Designing a nanobody against a DUF1902 protein

A site that combines β-strands with a neighbouring helical surface asks a binder to handle several kinds of chemistry at once. Backbone groups need hydrogen-bond partners, nonpolar side chains need covering, and the charges scattered among them are costly to bury unpaired. The target here, a DUF1902 domain-containing protein from Alphaproteobacteria, presents such a site to a nanobody. All structures and outcomes below are computed, and none has been confirmed by experiment.

Target sequence: MSAISLMEEHMVVHVLAVWDDEAKVFVATSDDVPGLVTEAESLDELKRKLTILIPELMELNGAGEEDFRSVPYELTARSREVACVH

Starting nanobody: QVQLVESGGGMVQPGGSLRLSCAASGFTVSDYEMSWVRRAPGKGPEWVSVILGRVDRTSYADSVEGRFTISRDNAKNTLYLQMNSLKPEDTALYYCAREGDKYDSDDFFYWGQGTQVTVSS

Computed backbone of the complex, before any changes:
Amino acid sequence: MSAISLMEEHMVVHVLAVWDDEAKVFVATSDDVPGLVTEAESLDELKRKLTILIPELMELNGAGEEDFRSVPYELTARSREVACVH
Amino acid sequence: QVQLVESGGGMVQPGGSLRLSCAASGFTVSDYEMSWVRRAPGKGPEWVSVILGRVDRTSYADSVEGRFTISRDNAKNTLYLQMNSLKPEDTALYYCAREGDKYDSDDFFYWGQGTQVTVSS
Repeated sequence: MSAISLMEEHMVVHVLAVWDDEAKVFVATSDDVPGLVTEAESLDELKRKLTILIPELMELNGAGEEDFRSVPYELTARSREVACVH
Repeated sequence: QVQLVESGGGMVQPGGSLRLSCAASGFTVSDYEMSWVRRAPGKGPEWVSVILGRVDRTSYADSVEGRFTISRDNAKNTLYLQMNSLKPEDTALYYCAREGDKYDSDDFFYWGQGTQVTVSS
């Protein structure tokens, strides 16, 4: 069984947070939840926001209703930086 | 207080276009994540589009991507939804929504009253 097949049997929402240096926020997106595009100034703020937002969006979109109250998600934070020699 | 007033709905033939407006008061539209949500007859709500506050980023439901465009005019404090190539399945009551101030078990969104869009064929 491939990793893709195992994921098809268990629903885990994958969220990617990418730092936007101009706006000074993380922008979080997920291909698993329609409409999940949000921003927060810190990962702690983002986690609080995602805990409410994910089940609300899944309920709004009518997906898998009985289990949406307990939706596991995985948050990955990514930043690309440049270290400059002074 | 936060108020959202939608307008611009109406009847249109398939393939036509409409632009919905959401006049906001009590806050600045560019400071908040804002969304369009629709409710078709006899169905639950469906998220349509979102625009972020700080980051210039938009997203769309698969069913409307390429046909609908969310935007805002900060001078008028107004959110827009440009709807092109309309189909009968786009018939719904369209709501403008702003993200809530708190993310606990209370209300997540502030809602307008909605504006009716009917695509007749």

Residues are numbered sequentially along each chain, with no antibody numbering scheme. In the starting model, the binder's CDR2 loop lies along target strand residues V37, T38 and E39, its CDR3 meets the target's helical residues K49, I52 and E56, and its framework covers target P34, G35 and L60. Each mutant is compared with its parent, the best design up to that point.

With E33L/D107R, computed binding goes down. E33, in CDR1, hydrogen-bonds to target T38 and the E39 backbone and forms a salt bridge with K49, although it also lies near the negative charge of E39. Leucine keeps only the packing on T38, and CDR3 position 107 has no steady partner before or after. Binder R57 gains contacts with target D20 and V27 while binder V55 loses its hold, so a disturbed CDR2 may contribute to the loss.

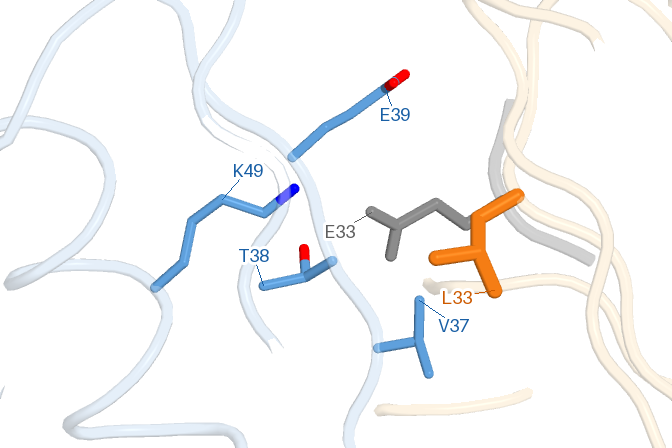
E33L is shown with the old side chain in gray, the new one in orange and target V37, T38, E39 and K49 in blue. Each close-up shows one of several predicted models, with close polar atoms joined by dashes; the text follows the consensus of the predictions, so the two can differ.

R57K/D104L leaves predicted affinity about the same. In CDR2, lysine packs against target V27 and V37, which arginine only grazed, while CDR3 position 104 gives up a faint contact with target I52. Neither original side chain seems to contribute much, and the parent is kept.

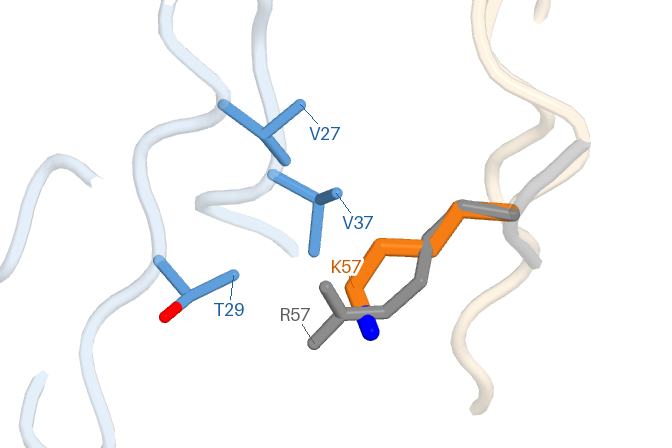
R57K is shown beside target V27, T29 and V37.

The V50Q/L52N mutant is predicted to bind far worse. Both parent residues belong to CDR2 and rest on target V37, with L52 also covering T38. The mutant cannot be placed reliably, but polar amides are plausibly a poor cover for a valine, whose side chain offers no hydrogen bonds.

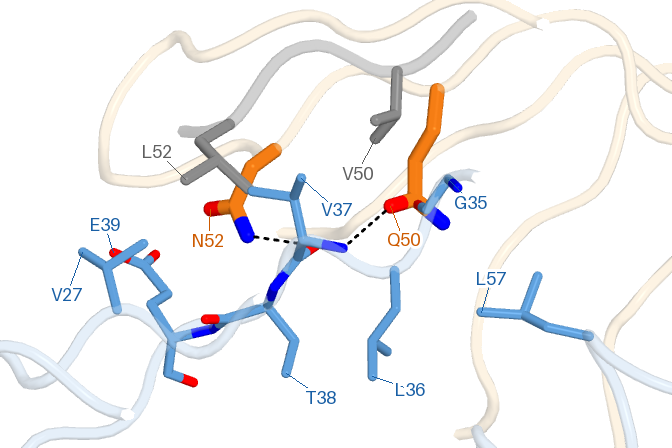
V50Q and L52N appear with nearby target residues, including V37, T38 and E39.

L52H/Y103W is also expected to hurt greatly. It puts a polar ring where leucine met target V37 and T38, and enlarges the CDR3 tyrosine that lay against target K49 and I52. No dependable structure emerges, so either change could be responsible.

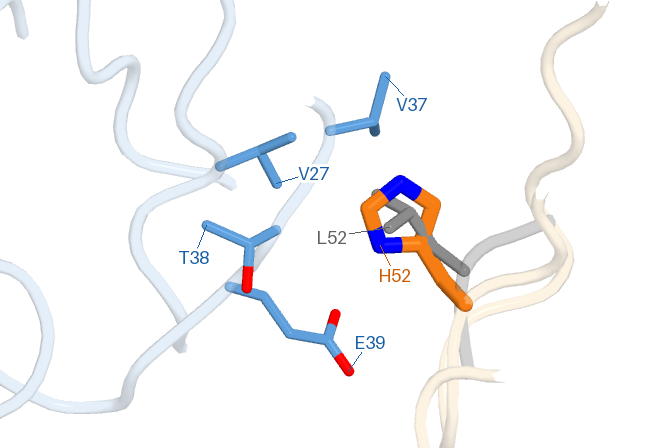
L52H is drawn with target V27, V37, T38 and E39.

For V50D/R57N, predicted affinity is much lower, and the binding geometry is uncertain. Binder R57 had only glancing contacts, whereas V50 sat against target V37. The likelier cost is stripping water from a charged aspartate in that nonpolar setting.

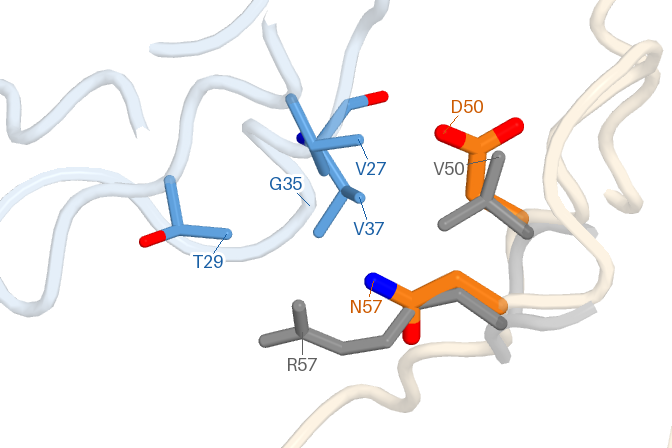
V50D and R57N are shown with target V27, T29, G35 and V37.

E33H/F108I is predicted to diminish binding sharply. It removes the carboxylate that paired with target K49, along with the CDR3 ring that rested on target I52 and E56. Two parts of the interface may weaken together, though the model is too uncertain to show the new contacts.

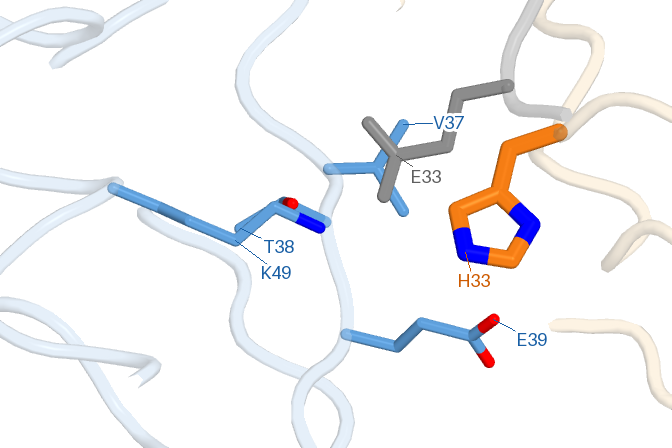
E33H appears beside target V37, T38, E39 and K49.

For R57Y/Y103L, computed binding is essentially unchanged, and the parent stays. The new tyrosine packs against target V37 as binder S59 lets go of it. Leucine at 103 loses the contacts with target K49 and I52, while binder F109 reaches target L53. These exchanges may cancel, and they suggest that Y103 is replaceable.

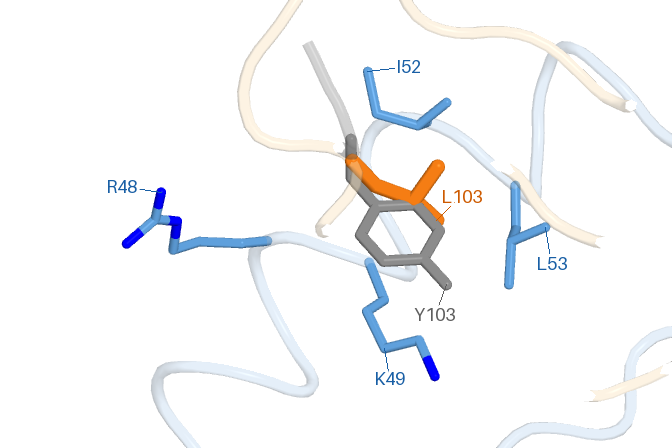
Y103L is shown with target R48, K49, I52 and L53.

V55I/Y103G is predicted to bind worse. V55, in CDR2, fits against target D20 and V27 and makes a backbone hydrogen bond to E39. Isoleucine might crowd that spot, and glycine might loosen CDR3, but without a trustworthy model of the mutant neither idea can be checked.

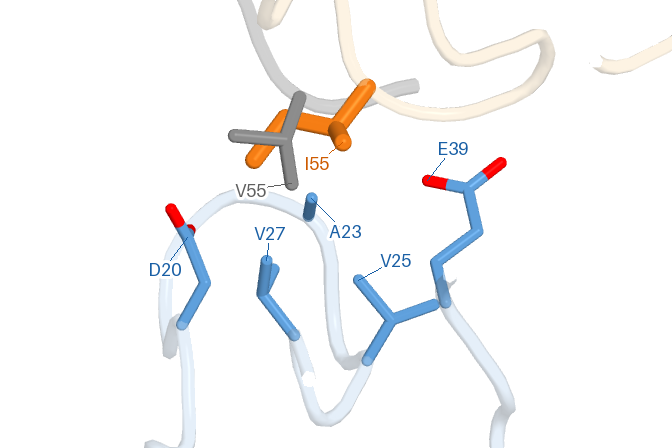
V55I is drawn among target D20, A23, V25, V27 and E39.

With G53A/R57L, computed binding goes up, and this mutant becomes the parent. Alanine keeps the backbone hydrogen bond from position 53 to target E39, and leucine, like the arginine before it, only brushes target V27 and V37. Binder K102 gains a contact with target E45. The contacts at the changed positions explain little. Alanine may steady CDR2 by restricting its backbone, or leucine may better suit the nearby valines.

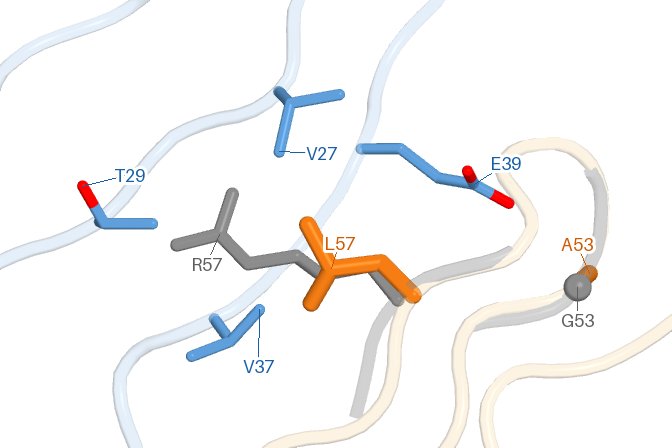
G53A and R57L are shown with target V27, T29, V37 and E39.

V50I/R54N is expected to hurt badly. In the parent, R54 of CDR2 packs against target V25, hydrogen-bonds to the A23 backbone and forms a salt bridge with E41. Asparagine is uncharged and probably too short to span these partners, while isoleucine adds bulk beside target V37. The mutant has no reliable placement that could separate these effects.

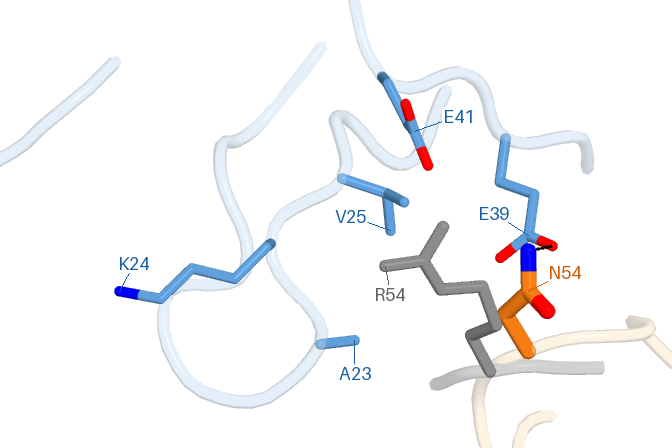
R54N appears with target A23, K24, V25, E39 and E41.

With A53G/G100P, predicted affinity is lower. The restored glycine still bonds to target E39, and CDR3 position 100 has no stable target contact as either residue. Elsewhere, binder W47 loses its backbone hydrogen bond to target N61, and binder K102 parts from target E45. Both changes alter backbone freedom, so their effect may spread through loop shape.

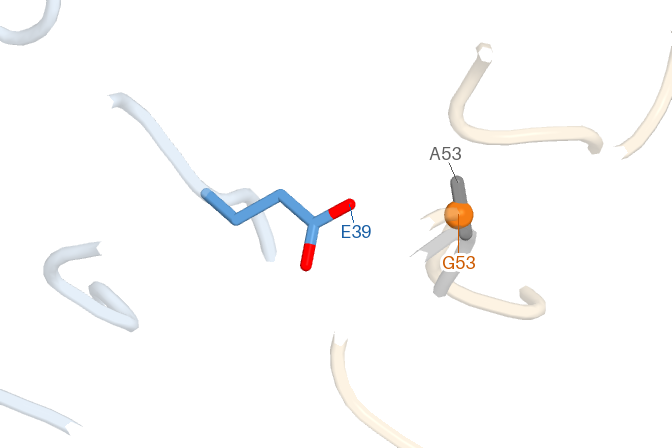
A53G is shown next to target E39.

V50F/L57M is predicted to bind much worse. Methionine packs against target V27 and V37, but position 50 leaves target V37 for target L57, and the binder's own framework V37 loses contact with target L60. The large ring may wedge the surfaces out of their earlier fit.

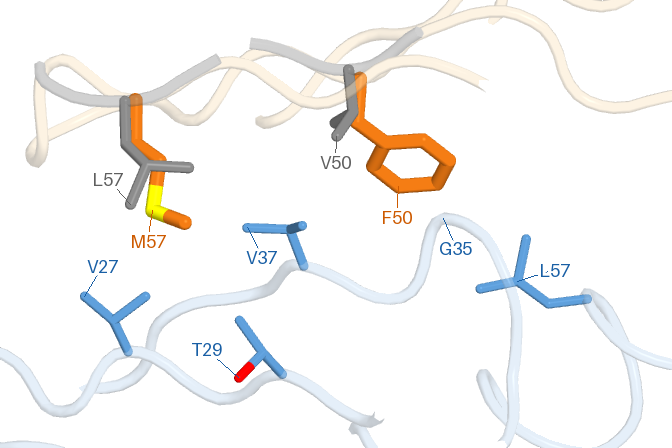
Binder changes V50F and L57M are drawn with target V27, T29, G35, V37 and L57.

For E33H/F108H, computed binding goes down steeply. The glutamate's links to target T38, E39 and K49 are again at stake, and a more polar ring replaces the phenylalanine that in this parent covers target I52, L53 and E56. Histidine may suit that largely nonpolar patch poorly, although its position is unresolved.

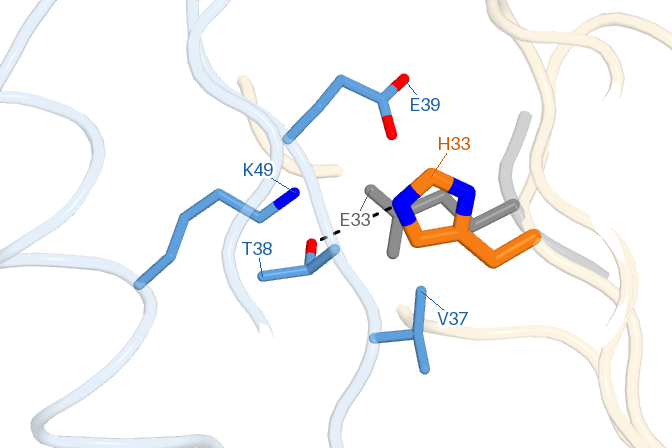
E33H is drawn with target V37, T38, E39 and K49.

E33H/V50M likewise gives far lower predicted affinity and no dependable complex. Beside target V37, a long, flexible methionine replaces the compact valine. Every mutant with histidine at 33 has fared badly, but so has every mutant altered at 50, so the loss cannot be assigned to either alone.

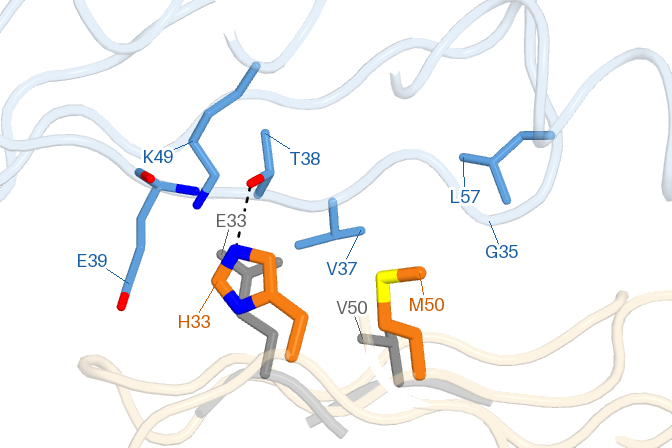
E33H and V50M appear with target residues including V37, T38, E39 and K49.

R54Y/F108V is predicted to diminish binding. Tyrosine keeps the backbone hydrogen bond to target E39 and lies against that residue, but loses the arginine's contacts with target A23, V25 and E41. Valine at 108 retains target E56 without reaching I52 or L53. Either loss could account for the result.

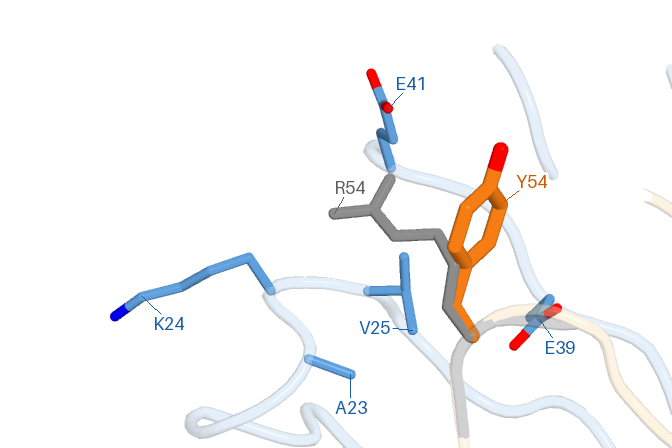
R54Y is shown with target A23, K24, V25, E39 and E41.

E33L/D107R, made now in the parent carrying G53A/R57L, is predicted to boost binding and is carried forward. Leucine again keeps only the packing on target T38, giving up the glutamate's polar bonds along with its likely repulsion from E39. This time R107 reaches the target, hydrogen-bonding to the backbones of G35 and V37, packing against L53 and making a backbone hydrogen bond to E56. Arginine probably suits such a position because its long stem can lie against a leucine while its tip donates hydrogen bonds to carbonyls.

The surroundings adjust as well. Binder F108 shifts from target I52 to L60, binder V50 leaves target V37, binder K102 loses its salt bridge with target E45, and binder D106 approaches the like charge of target E56. The same pair of changes is expected to hurt the starting design, so its value depends on the CDR2 background.

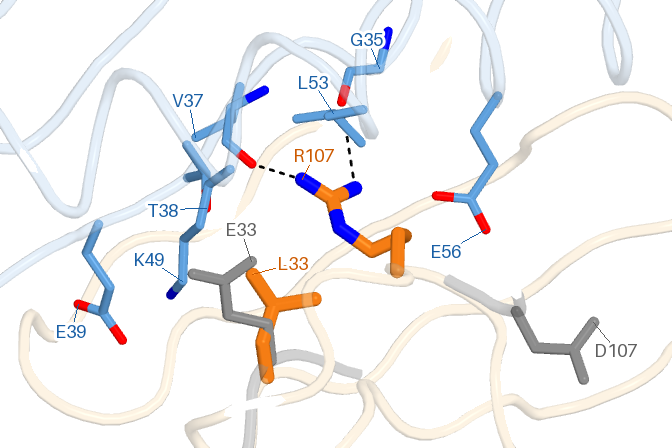
E33L and D107R appear with target G35, V37, T38, E39, K49, L53 and E56.

V55N/R107W is predicted to bind far worse. Asparagine keeps the contacts with target V27 and E39 and hydrogen-bonds to D20. Tryptophan lies against target K49, I52 and L53 and keeps the backbone bond to E56, but the bonds to G35 and V37 vanish, and binder F108 leaves target L60. Added packing, including some from binder V50 and L52, apparently cannot compensate, though V55N may share the blame.

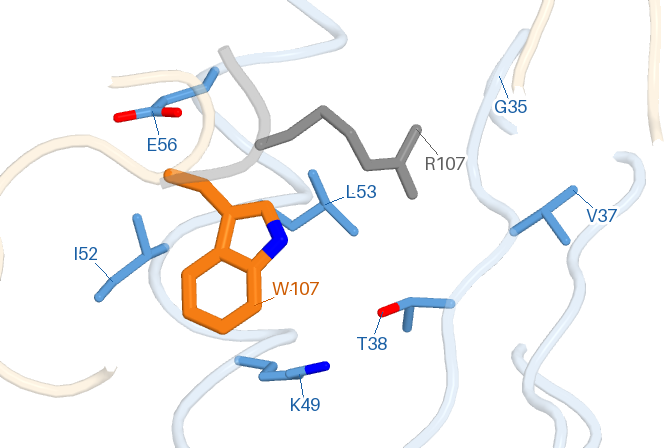
R107W is drawn with target residues including G35, V37, K49, I52, L53 and E56.

A53G/D56T is expected to hurt severely. Position 53 retains its backbone bond to target E39, and CDR2 position 56 has no steady partner either way, so the contacts do not explain the drop. Both mutants that restore glycine lose ground, which is consistent with alanine steadying the loop, but neither isolates that change.

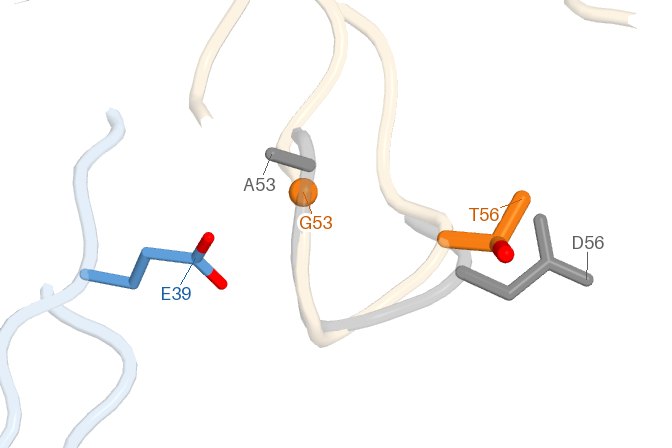
A53G and D56T are shown with target E39.

The best design overall is the starting nanobody with E33L/G53A/R57L/D107R. It is predicted to bind far better than the start, and its interface is modelled with moderate confidence.

Final nanobody: QVQLVESGGGMVQPGGSLRLSCAASGFTVSDYLMSWVRRAPGKGPEWVSVILARVDLTSYADSVEGRFTISRDNAKNTLYLQMNSLKPEDTALYYCAREGDKYDSDRFFYWGQGTQVTVSS

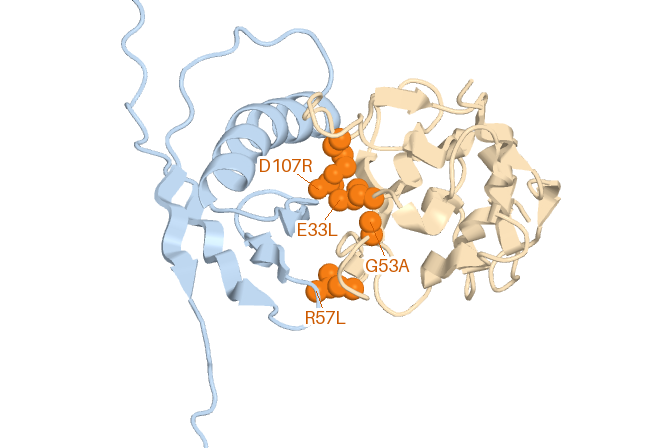
The final complex shows the target in pale blue and the binder in pale orange, with side chains that differ from the start as orange spheres.

The predictions favor a binder that engages the target's strand and helix at once. On the strand, binder positions 53 to 55 make backbone hydrogen bonds to target E39, with alanine favored at 53, arginine at 54 to reach target E41, and valine at 55. Leucines at 33 and 52 cover target T38, with L52 also on target V37, and position 50 fares best as a compact valine. Toward the helix, in a binder carrying G53A/R57L, R107 bridges target backbone groups and L53, while F108 covers target E56, L57 and L60 and binder E99 pairs with target K49. Framework P45 and W47 complete the nonpolar cover. The predictions disfavor polar or larger residues at 50, polar ones at 52, histidine at 33, a return to glycine at 53, and replacement of R54, R107 or F108, although each preference is inferred from changes made in pairs.